Q: What is the target, and what is the starting design?

A: The target is an expansin-like CBD domain-containing protein from flowering plants (Mesangiospermae), possibly a single domain of it, and the binder is a nanobody. Every structure and binding effect described here is predicted by computation, not measured. Residues are numbered sequentially along each chain, without an antibody numbering scheme.

Target sequence: VNHVRVPCKYPGVNIAFRVDQGANPFYFKTLIEFEDDDGDLKAVALKEAGSGAWTPMAQDWGALWRLNNGRRLRAPFSLRLTSDSGRKLVVNNVIPANWKAGATYRSLVNYP

Starting nanobody: EVQLVESGGGLVQAGGSLRLSCVASGIPVSIINLAWYRQPPGNERDWVATIVRGVTEYADSVKGRFTVSRDNAKNTLYLQMNSLEPEDTATYYCWDMDREIWGQGTLVTVSS

A model of the two together, with the target as the first chain:
């Protein structure tokens, strides 16, 4: 068997946001997956359209994060991901205004 | 222990009406944040309607045809479905959003 060395080319981190099938305008839940990384996050926050504020999301299990605060959530949503080391990664407007439960939204971002 | 039990499903002709019931036990329906979902045959569950603190919201596909109401004396949430179409054929589920408890579902079949 021949082993061929291929250069690795990944200019950033691919992140998938798999919106839970049970999500609705009052209950947003998403699975957050890092390509090629186990990606432990200690905090996630969501910023609504037209807001200057980041609202903490609850961790349901593993990589599932939820926000249901008793009011309609206004998309598009930006997400701020805080790693165990305290590094923050902001993914602007990744959940679009017309988002659908069960859909996957992807972003390519660089760690600072 | 909180339980939700749906009933009122059945076979109905297109253009007809049905009222579904979701009876709660273990907690007053007046304080639960509740939603209706439906699962068409061979498809995933879709959001239908939500009631949170008396504020209702509906999926675009049912708006104007479906109405959510509560009867606190019977500890029951209702879904009044009017002007039914074959596309409304599904198993309908009641869902407690805060406790993430599903009922067992009630089948609605709308024939042409």

Q: How does the nanobody sit?

A: It lies mainly against target loops. In its framework, Tyr37 hydrogen-bonds to target Asn24 and the Gly22 backbone, Glu44 meets Gln21, and Trp47 rests on Asn24 and Pro25. In CDR2, Thr50, Val52 and Glu57 gather around target Phe26, with Glu57 also pairing with Arg72. In CDR3, Trp95 and Met97 cover target Tyr27, while Glu100 hydrogen-bonds to that tyrosine and forms salt bridges with Lys29 and Arg66.

Q: The first variant changes the binder's valine 52 to serine, tryptophan 95 to phenylalanine and methionine 97 to isoleucine. Val52 touches target Phe26 and Gly70, and the other two touch Tyr27. Is that a gain or a loss?

A: A large predicted loss, with no reliable placement of the binder. Packing around both target rings may suffer, but no single replacement can be blamed.

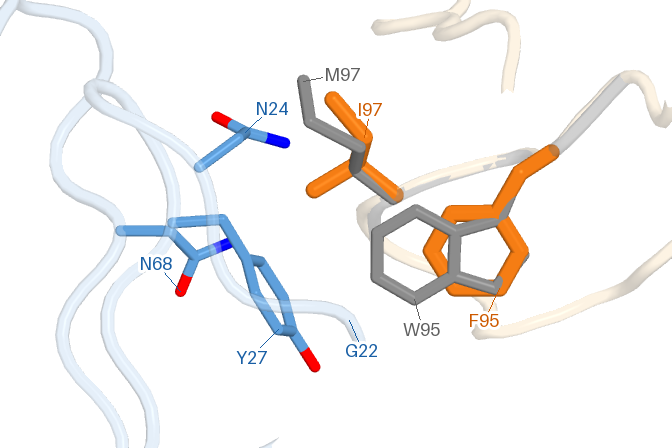
Methionine 97 to isoleucine and tryptophan 95 to phenylalanine, overlaid on the earlier pose near target Gly22, Asn24, Tyr27 and Asn68, with old side chains gray, new ones orange and target residues blue. In every panel, a dashed line is a polar contact in that particular model; only those that persist from model to model count as bonds in the text.

Q: Does the binder stick better with valine 52 to leucine, arginine 53 to lysine and methionine 97 to phenylalanine? Val52 and Met97 meet the target rings, and Arg53 grazes target Gly70.

A: No, predicted binding is far worse, and the pose is uncertain. Bulkier groups at 52 and 97 may crowd the rings, though their effects cannot be separated.

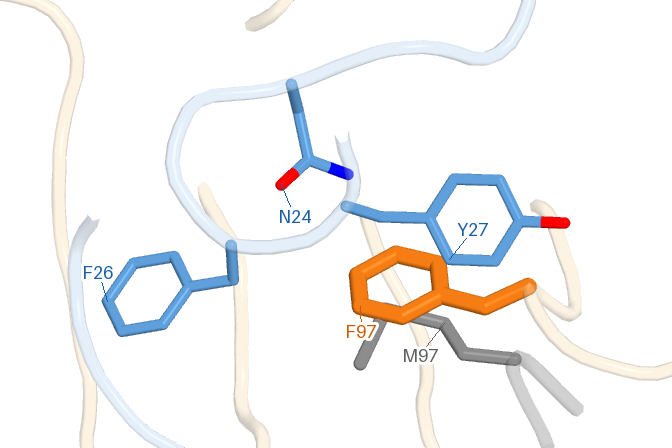
Methionine 97 to phenylalanine, with target Asn24, Phe26 and Tyr27.

Q: The binder's Thr50 lies against target Phe26. Does threonine 50 to alanine weaken the hold?

A: No, the predicted hold becomes much firmer, and this variant becomes the incumbent, the best design so far. Ala50 still touches Phe26. A lone methyl group probably lets the ring settle in without burying a hydroxyl beside it.

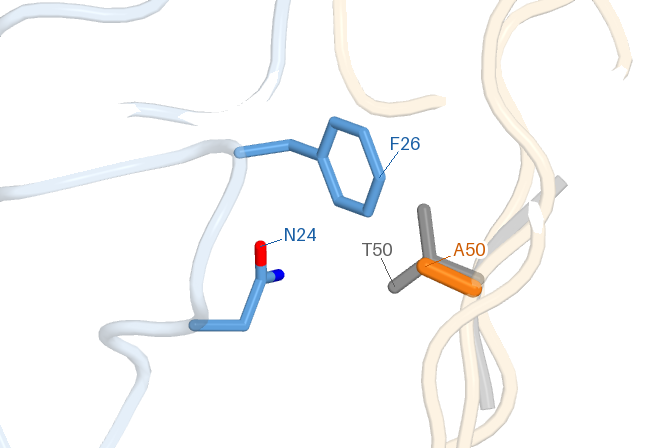
Threonine 50 to alanine, with target Asn24 and Phe26.

Q: Characterise the effect of tryptophan 95 to valine, aspartate 98 to lysine and glutamate 100 to glutamine. Trp95 and Glu100 contact target Tyr27, Glu100 pairs with Arg66, and Asp98 brushes Asn68.

A: Predicted binding is severely impaired, and no dependable complex emerges. Losing a large ring and making CDR3 more positive near target Arg66 could both contribute.

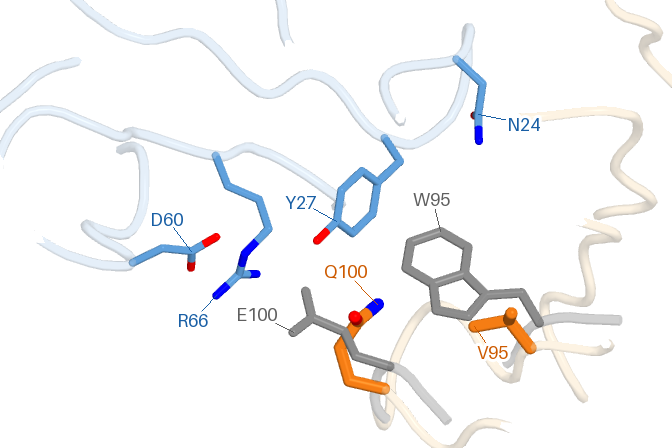
Glutamate 100 to glutamine and tryptophan 95 to valine, with target Asn24, Tyr27, Asp60 and Arg66.

Q: Could alanine 50 to tyrosine, at that contact with target Phe26, boost binding?

A: No, it is expected to reduce binding sharply, leaving the docking unresolved. Tyrosine probably takes the space Phe26 needs, consistent with alanine outperforming threonine.

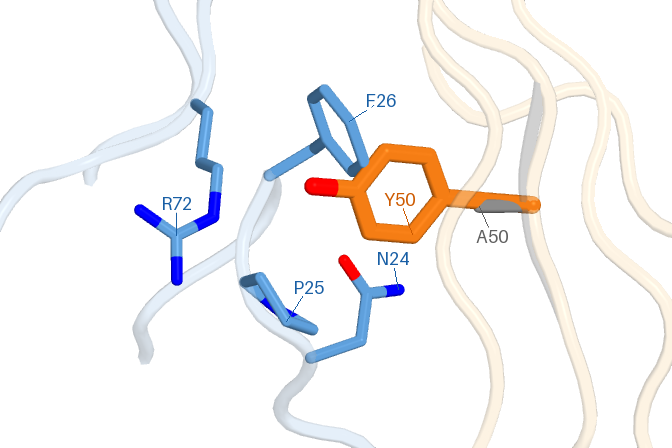
Alanine 50 to tyrosine, overlaid on the earlier pose beside target Asn24, Pro25, Phe26 and Arg72.

Q: The binder's Glu57 touches target Phe26 and forms a salt bridge with Arg72. Is glutamate 57 to tryptophan a gain or a loss?

A: A large computed loss, without a trustworthy pose. Tryptophan cannot supply the arginine's counter-charge and may also be too bulky.

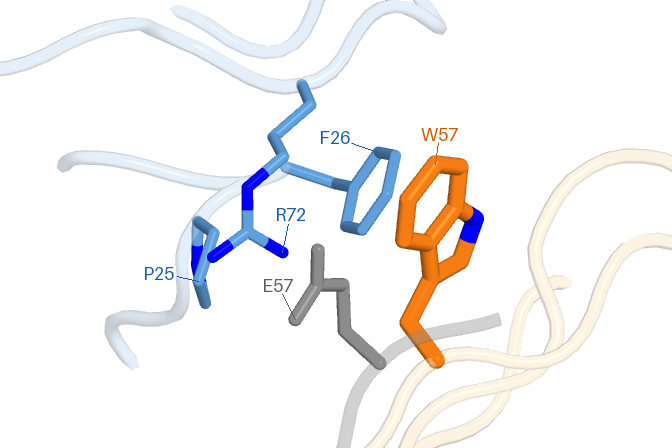
Glutamate 57 to tryptophan, with target Pro25, Phe26 and Arg72.

Q: In the incumbent, Val55 also rests on target Phe26. Does valine 55 to isoleucine improve the grip?

A: No, predicted binding stays about where it is, and the incumbent stands. Ile55 keeps the contact, so there seems to be room for another carbon, with little benefit on its own.

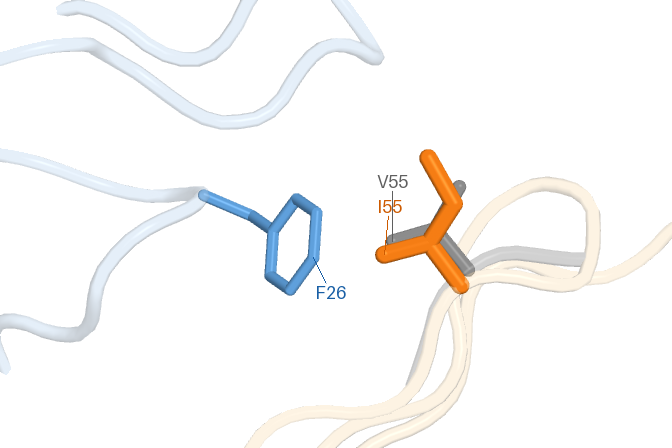
Valine 55 to isoleucine, with target Phe26.

Q: Do alanine 50 to threonine, valine 52 to serine and valine 55 to threonine loosen the hold? All three positions touch target Phe26, and Val52 also meets Gly70.

A: Yes, the predicted hold is greatly reduced. All three still reach Phe26, and Ser52 adds a hydrogen bond to the Gly70 backbone. That bond apparently cannot make up for surrounding a nonpolar ring with hydroxyls, and the return to Thr50 may explain much of the loss.

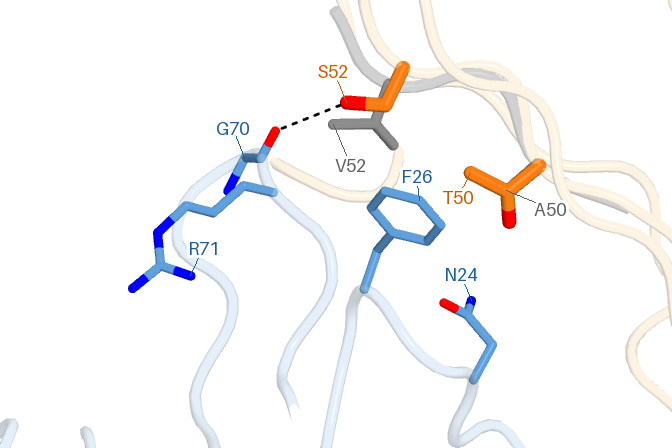
Valine 52 to serine and alanine 50 to threonine, with target Asn24, Phe26, Gly70 and Arg71.

Q: Describe the outcome of glutamate 57 to alanine, tryptophan 95 to asparagine and methionine 97 to leucine. Glu57 contacts target Phe26 and Arg72, Trp95 contacts Tyr27, and Met97 contacts both rings.

A: Predicted binding is impaired. The binder shifts, losing the Arg72 salt bridge, its contacts with target Gln21 and the Ala50 contact with Phe26. Asn95 only skims Gly22, while Leu97 meets Gly22 and Tyr27, making a backbone hydrogen bond to the latter. Binder Trp47, Val52 and Arg53 now reach Phe26, Tyr27 and Asn69 respectively, but these contacts seem not to repay the losses.

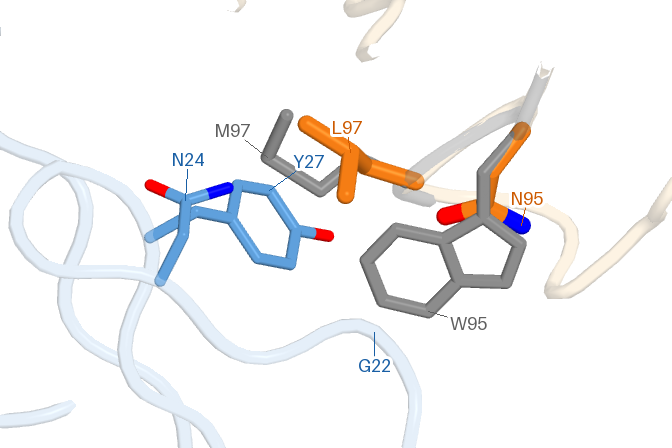
Methionine 97 to leucine and tryptophan 95 to asparagine, with the old binder overlaid on the new pose near target Gly22, Asn24 and Tyr27.

Q: Could isoleucine 32 to leucine, valine 55 to isoleucine and glutamate 57 to aspartate boost binding? Ile32, in CDR1, has no lasting target contact, Val55 touches Phe26, and Glu57 touches Phe26 and Arg72.

A: Yes, they are expected to boost it, and all three enter the new incumbent. Leu32 stays off the target, Ile55 meets Phe26, and Asp57 keeps both the Phe26 contact and the salt bridge. The shorter acid may hold Arg72 with less flexibility. Since Ile55 alone changes little, the gain probably comes from the other replacements or the combination.

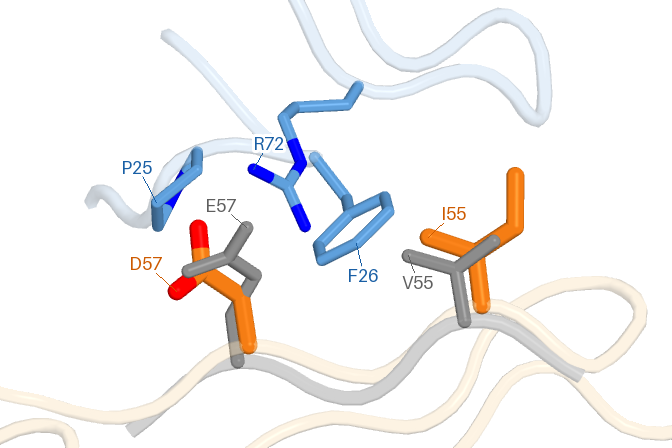
Glutamate 57 to aspartate and valine 55 to isoleucine, with target Pro25, Phe26 and Arg72.

Q: Are isoleucine 55 to leucine, aspartate 57 to phenylalanine and aspartate 98 to serine a gain or a loss? Ile55 and Asp57 touch target Phe26, Asp57 pairs with Arg72, and Asp98 hydrogen-bonds to Asn68.

A: A large predicted loss, with no convincing binding position. An aromatic ring again displaces the acid at 57, a plausible cause, although the other replacements may contribute.

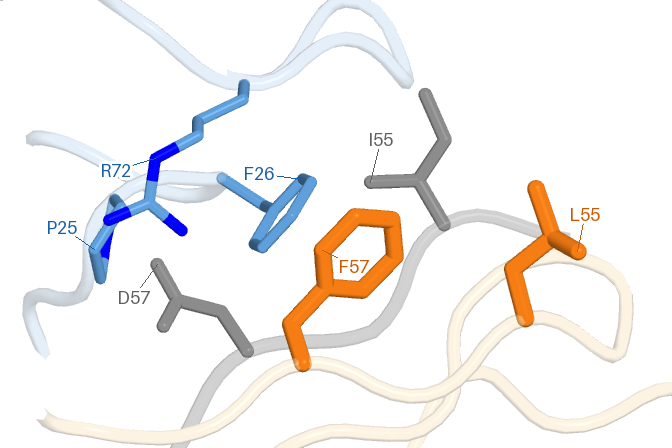
Aspartate 57 to phenylalanine and isoleucine 55 to leucine, with target Pro25, Phe26 and Arg72.

Q: Does the binder stick better with arginine 53 to tyrosine, isoleucine 55 to threonine and threonine 56 to glycine? Arg53 rests on target Gly70, Ile55 on Phe26, and Thr56 has no consistent partner.

A: No, modelled binding is much worse. Tyr53 keeps the Gly70 contact, but neither Thr55 nor Gly56 engages the target, and binder Asp46 loses its hydrogen bond to Gln21. Less cover for Phe26 and a floppier CDR2 are both possible causes.

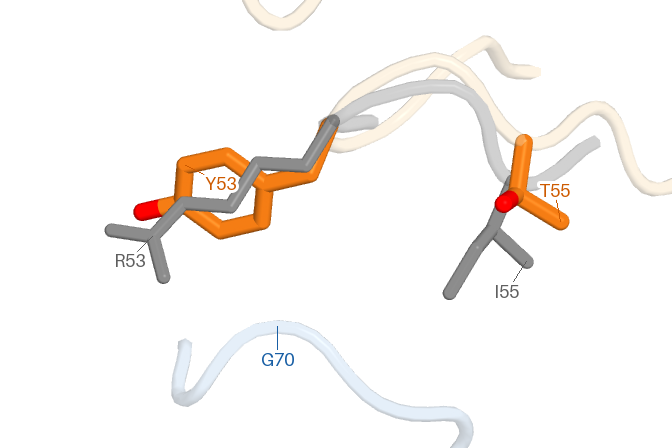
Arginine 53 to tyrosine and isoleucine 55 to threonine, with the old binder overlaid on the new pose near target Gly70.

Q: Does arginine 53 to glycine, at the contact with target Gly70, reduce the hold?

A: No, the predicted hold is essentially unaffected, and the incumbent stays. The contact disappears, suggesting that it contributes little.

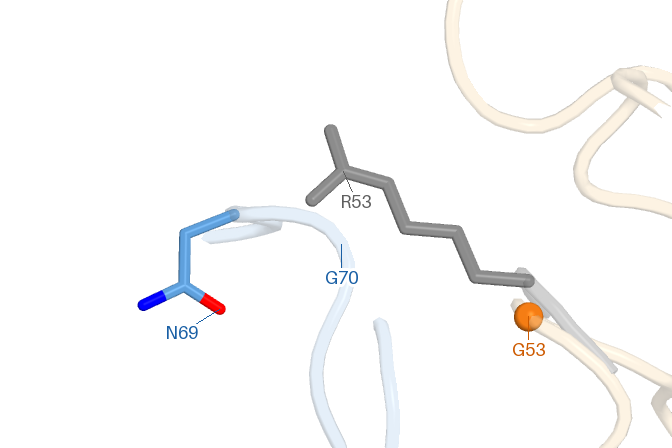
Arginine 53 to glycine, with target Asn69 and Gly70.

Q: The binder's Val29, in CDR1, makes no regular contact with the target. Characterise valine 29 to isoleucine.

A: Predicted binding is about unchanged, so the replacement is not kept. Ile29 also stays clear of the target, which probably explains why.

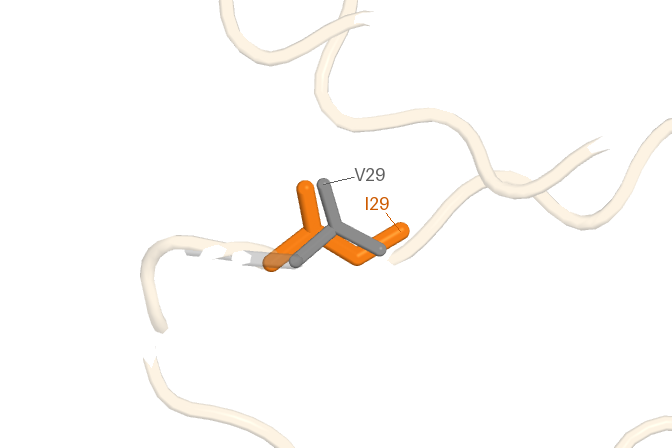
Valine 29 to isoleucine, with no target residue close enough to draw.

Q: Could threonine 56 to tryptophan boost binding? Thr56 likewise lacks a stable target contact.

A: No, it is expected to reduce binding greatly. Trp56 finds no partner either. Elsewhere, binder Arg53 gains a hydrogen bond to the Gly70 backbone and Met97 loses touch with Tyr27. The bulk may disturb CDR2, but the contacts do not fully explain so large a drop.

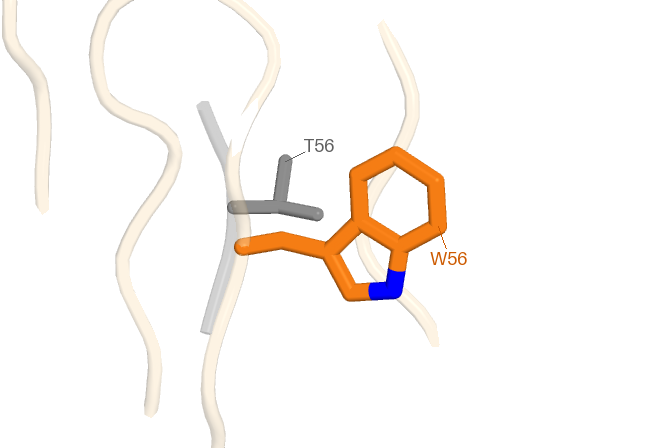
Threonine 56 to tryptophan, with no target residue near enough to show.

Q: Is combining valine 29 to isoleucine, alanine 50 to threonine and arginine 53 to glycine a gain or a loss? Val29 is off the interface, Ala50 touches target Phe26, and Arg53 touches Gly70.

A: A large computed loss. Thr50 still meets Phe26, but Asp57 no longer does, and Ile29 and Gly53 have no persistent contacts. Those last two replacements are each neutral alone, which points to Thr50, perhaps because it pushes the ring out of place.

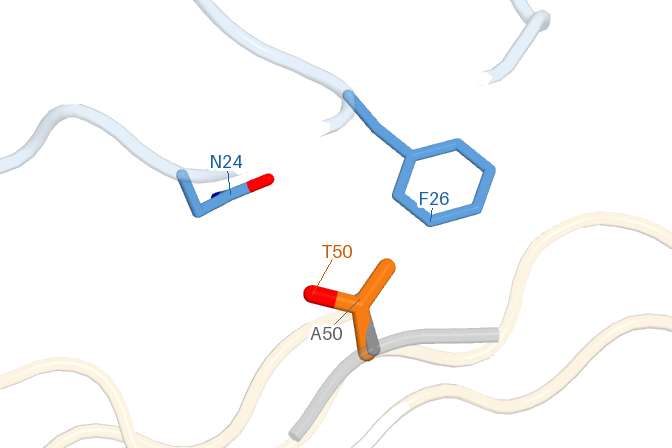
Alanine 50 to threonine, with target Asn24 and Phe26.

Q: Does binding improve with alanine 35 to isoleucine, arginine 53 to serine and glutamate 100 to arginine? Ala35 grazes target Asn24 and Arg53 meets Gly70, while Glu100 bonds to Tyr27 and Arg66 and lies near Asp60.

A: No, predicted binding is far worse. Ile35 still only grazes Asn24, and Ser53 hydrogen-bonds to the Gly70 backbone. Arg100 pairs with Asp60 but sits near the positive Lys29 and Arg66. Repulsion may outweigh the new salt bridge, though crowding by Ile35 is also possible.

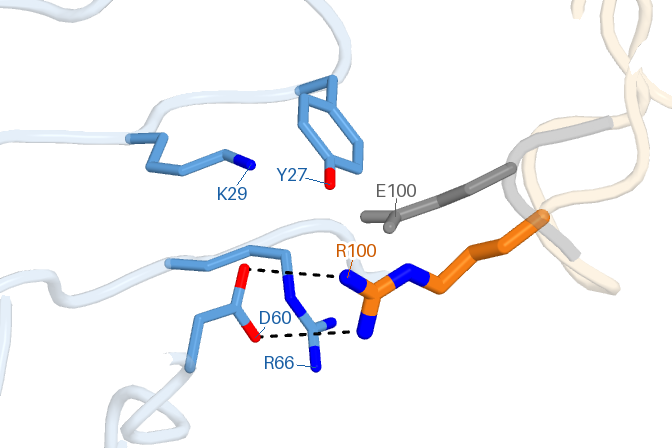
Glutamate 100 to arginine, with target Tyr27, Lys29, Asp60 and Arg66.

Q: Does glutamate 100 to aspartate, at those same contacts with target Tyr27 and Arg66, weaken the hold?

A: No, the predicted hold is about the same, and the incumbent remains. Asp100 makes no lasting contact, and binder Met97 loses Phe26. Glu100's bonds thus appear dispensable, perhaps because repulsion from target Asp60 offsets them.

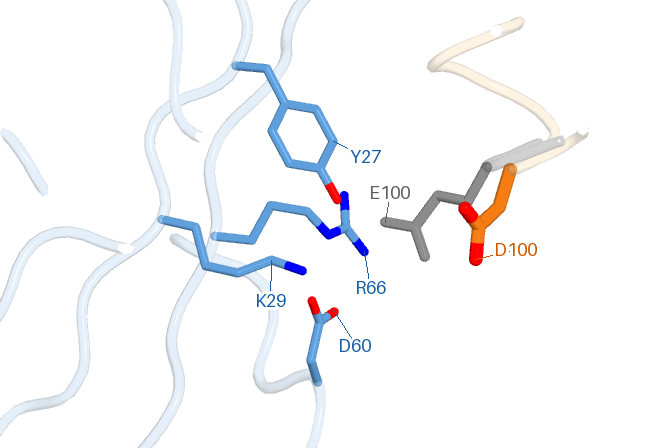
Glutamate 100 to aspartate, with target Tyr27, Lys29, Asp60 and Arg66.

Q: Which design is best overall?

A: The one carrying isoleucine 32 to leucine, threonine 50 to alanine, valine 55 to isoleucine and glutamate 57 to aspartate. It is predicted to bind far better than the start, with a confidently modelled interface.

Final nanobody: EVQLVESGGGLVQAGGSLRLSCVASGIPVSILNLAWYRQPPGNERDWVAAIVRGITDYADSVKGRFTVSRDNAKNTLYLQMNSLEPEDTATYYCWDMDREIWGQGTLVTVSS

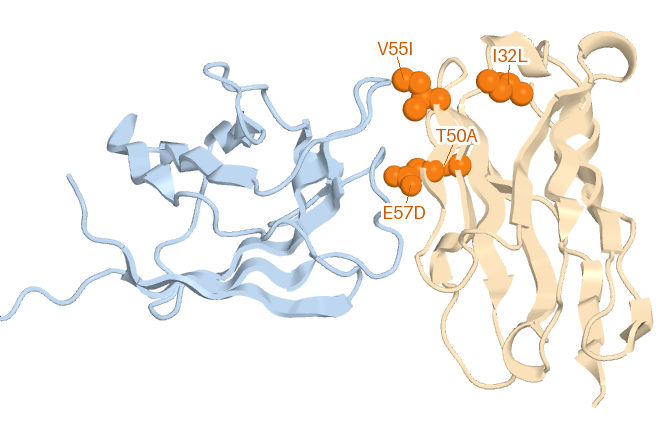
The whole final complex, with the target pale blue, the binder pale orange and side chains that differ from the start as orange spheres.

Q: What does this target want from a binder?

A: The predictions favor a snug, nonpolar cradle for target Phe26, with a small alanine at binder position 50, valine at 52 and isoleucine or valine at 55. They favor an acid at 57 facing target Arg72, with aspartate in the best design. Trp95 and Met97 cover target Tyr27 and seem worth keeping, although neither is replaced alone. Framework Tyr37, Glu44, Asp46 and Trp47 hold the target loop from Gln21 to Pro25, and Asp98 bonds to Asn68, but their individual importance is untested.

Binder position 29 tolerates isoleucine, 53 tolerates glycine, and 100 accepts either acid. The predictions disfavor threonine or tyrosine at 50, aromatic rings at 57 and tryptophan at 56. Less certainly, they disfavor hydroxyls at 52 and 55 and positive charge in CDR3 near target Lys29 and Arg66.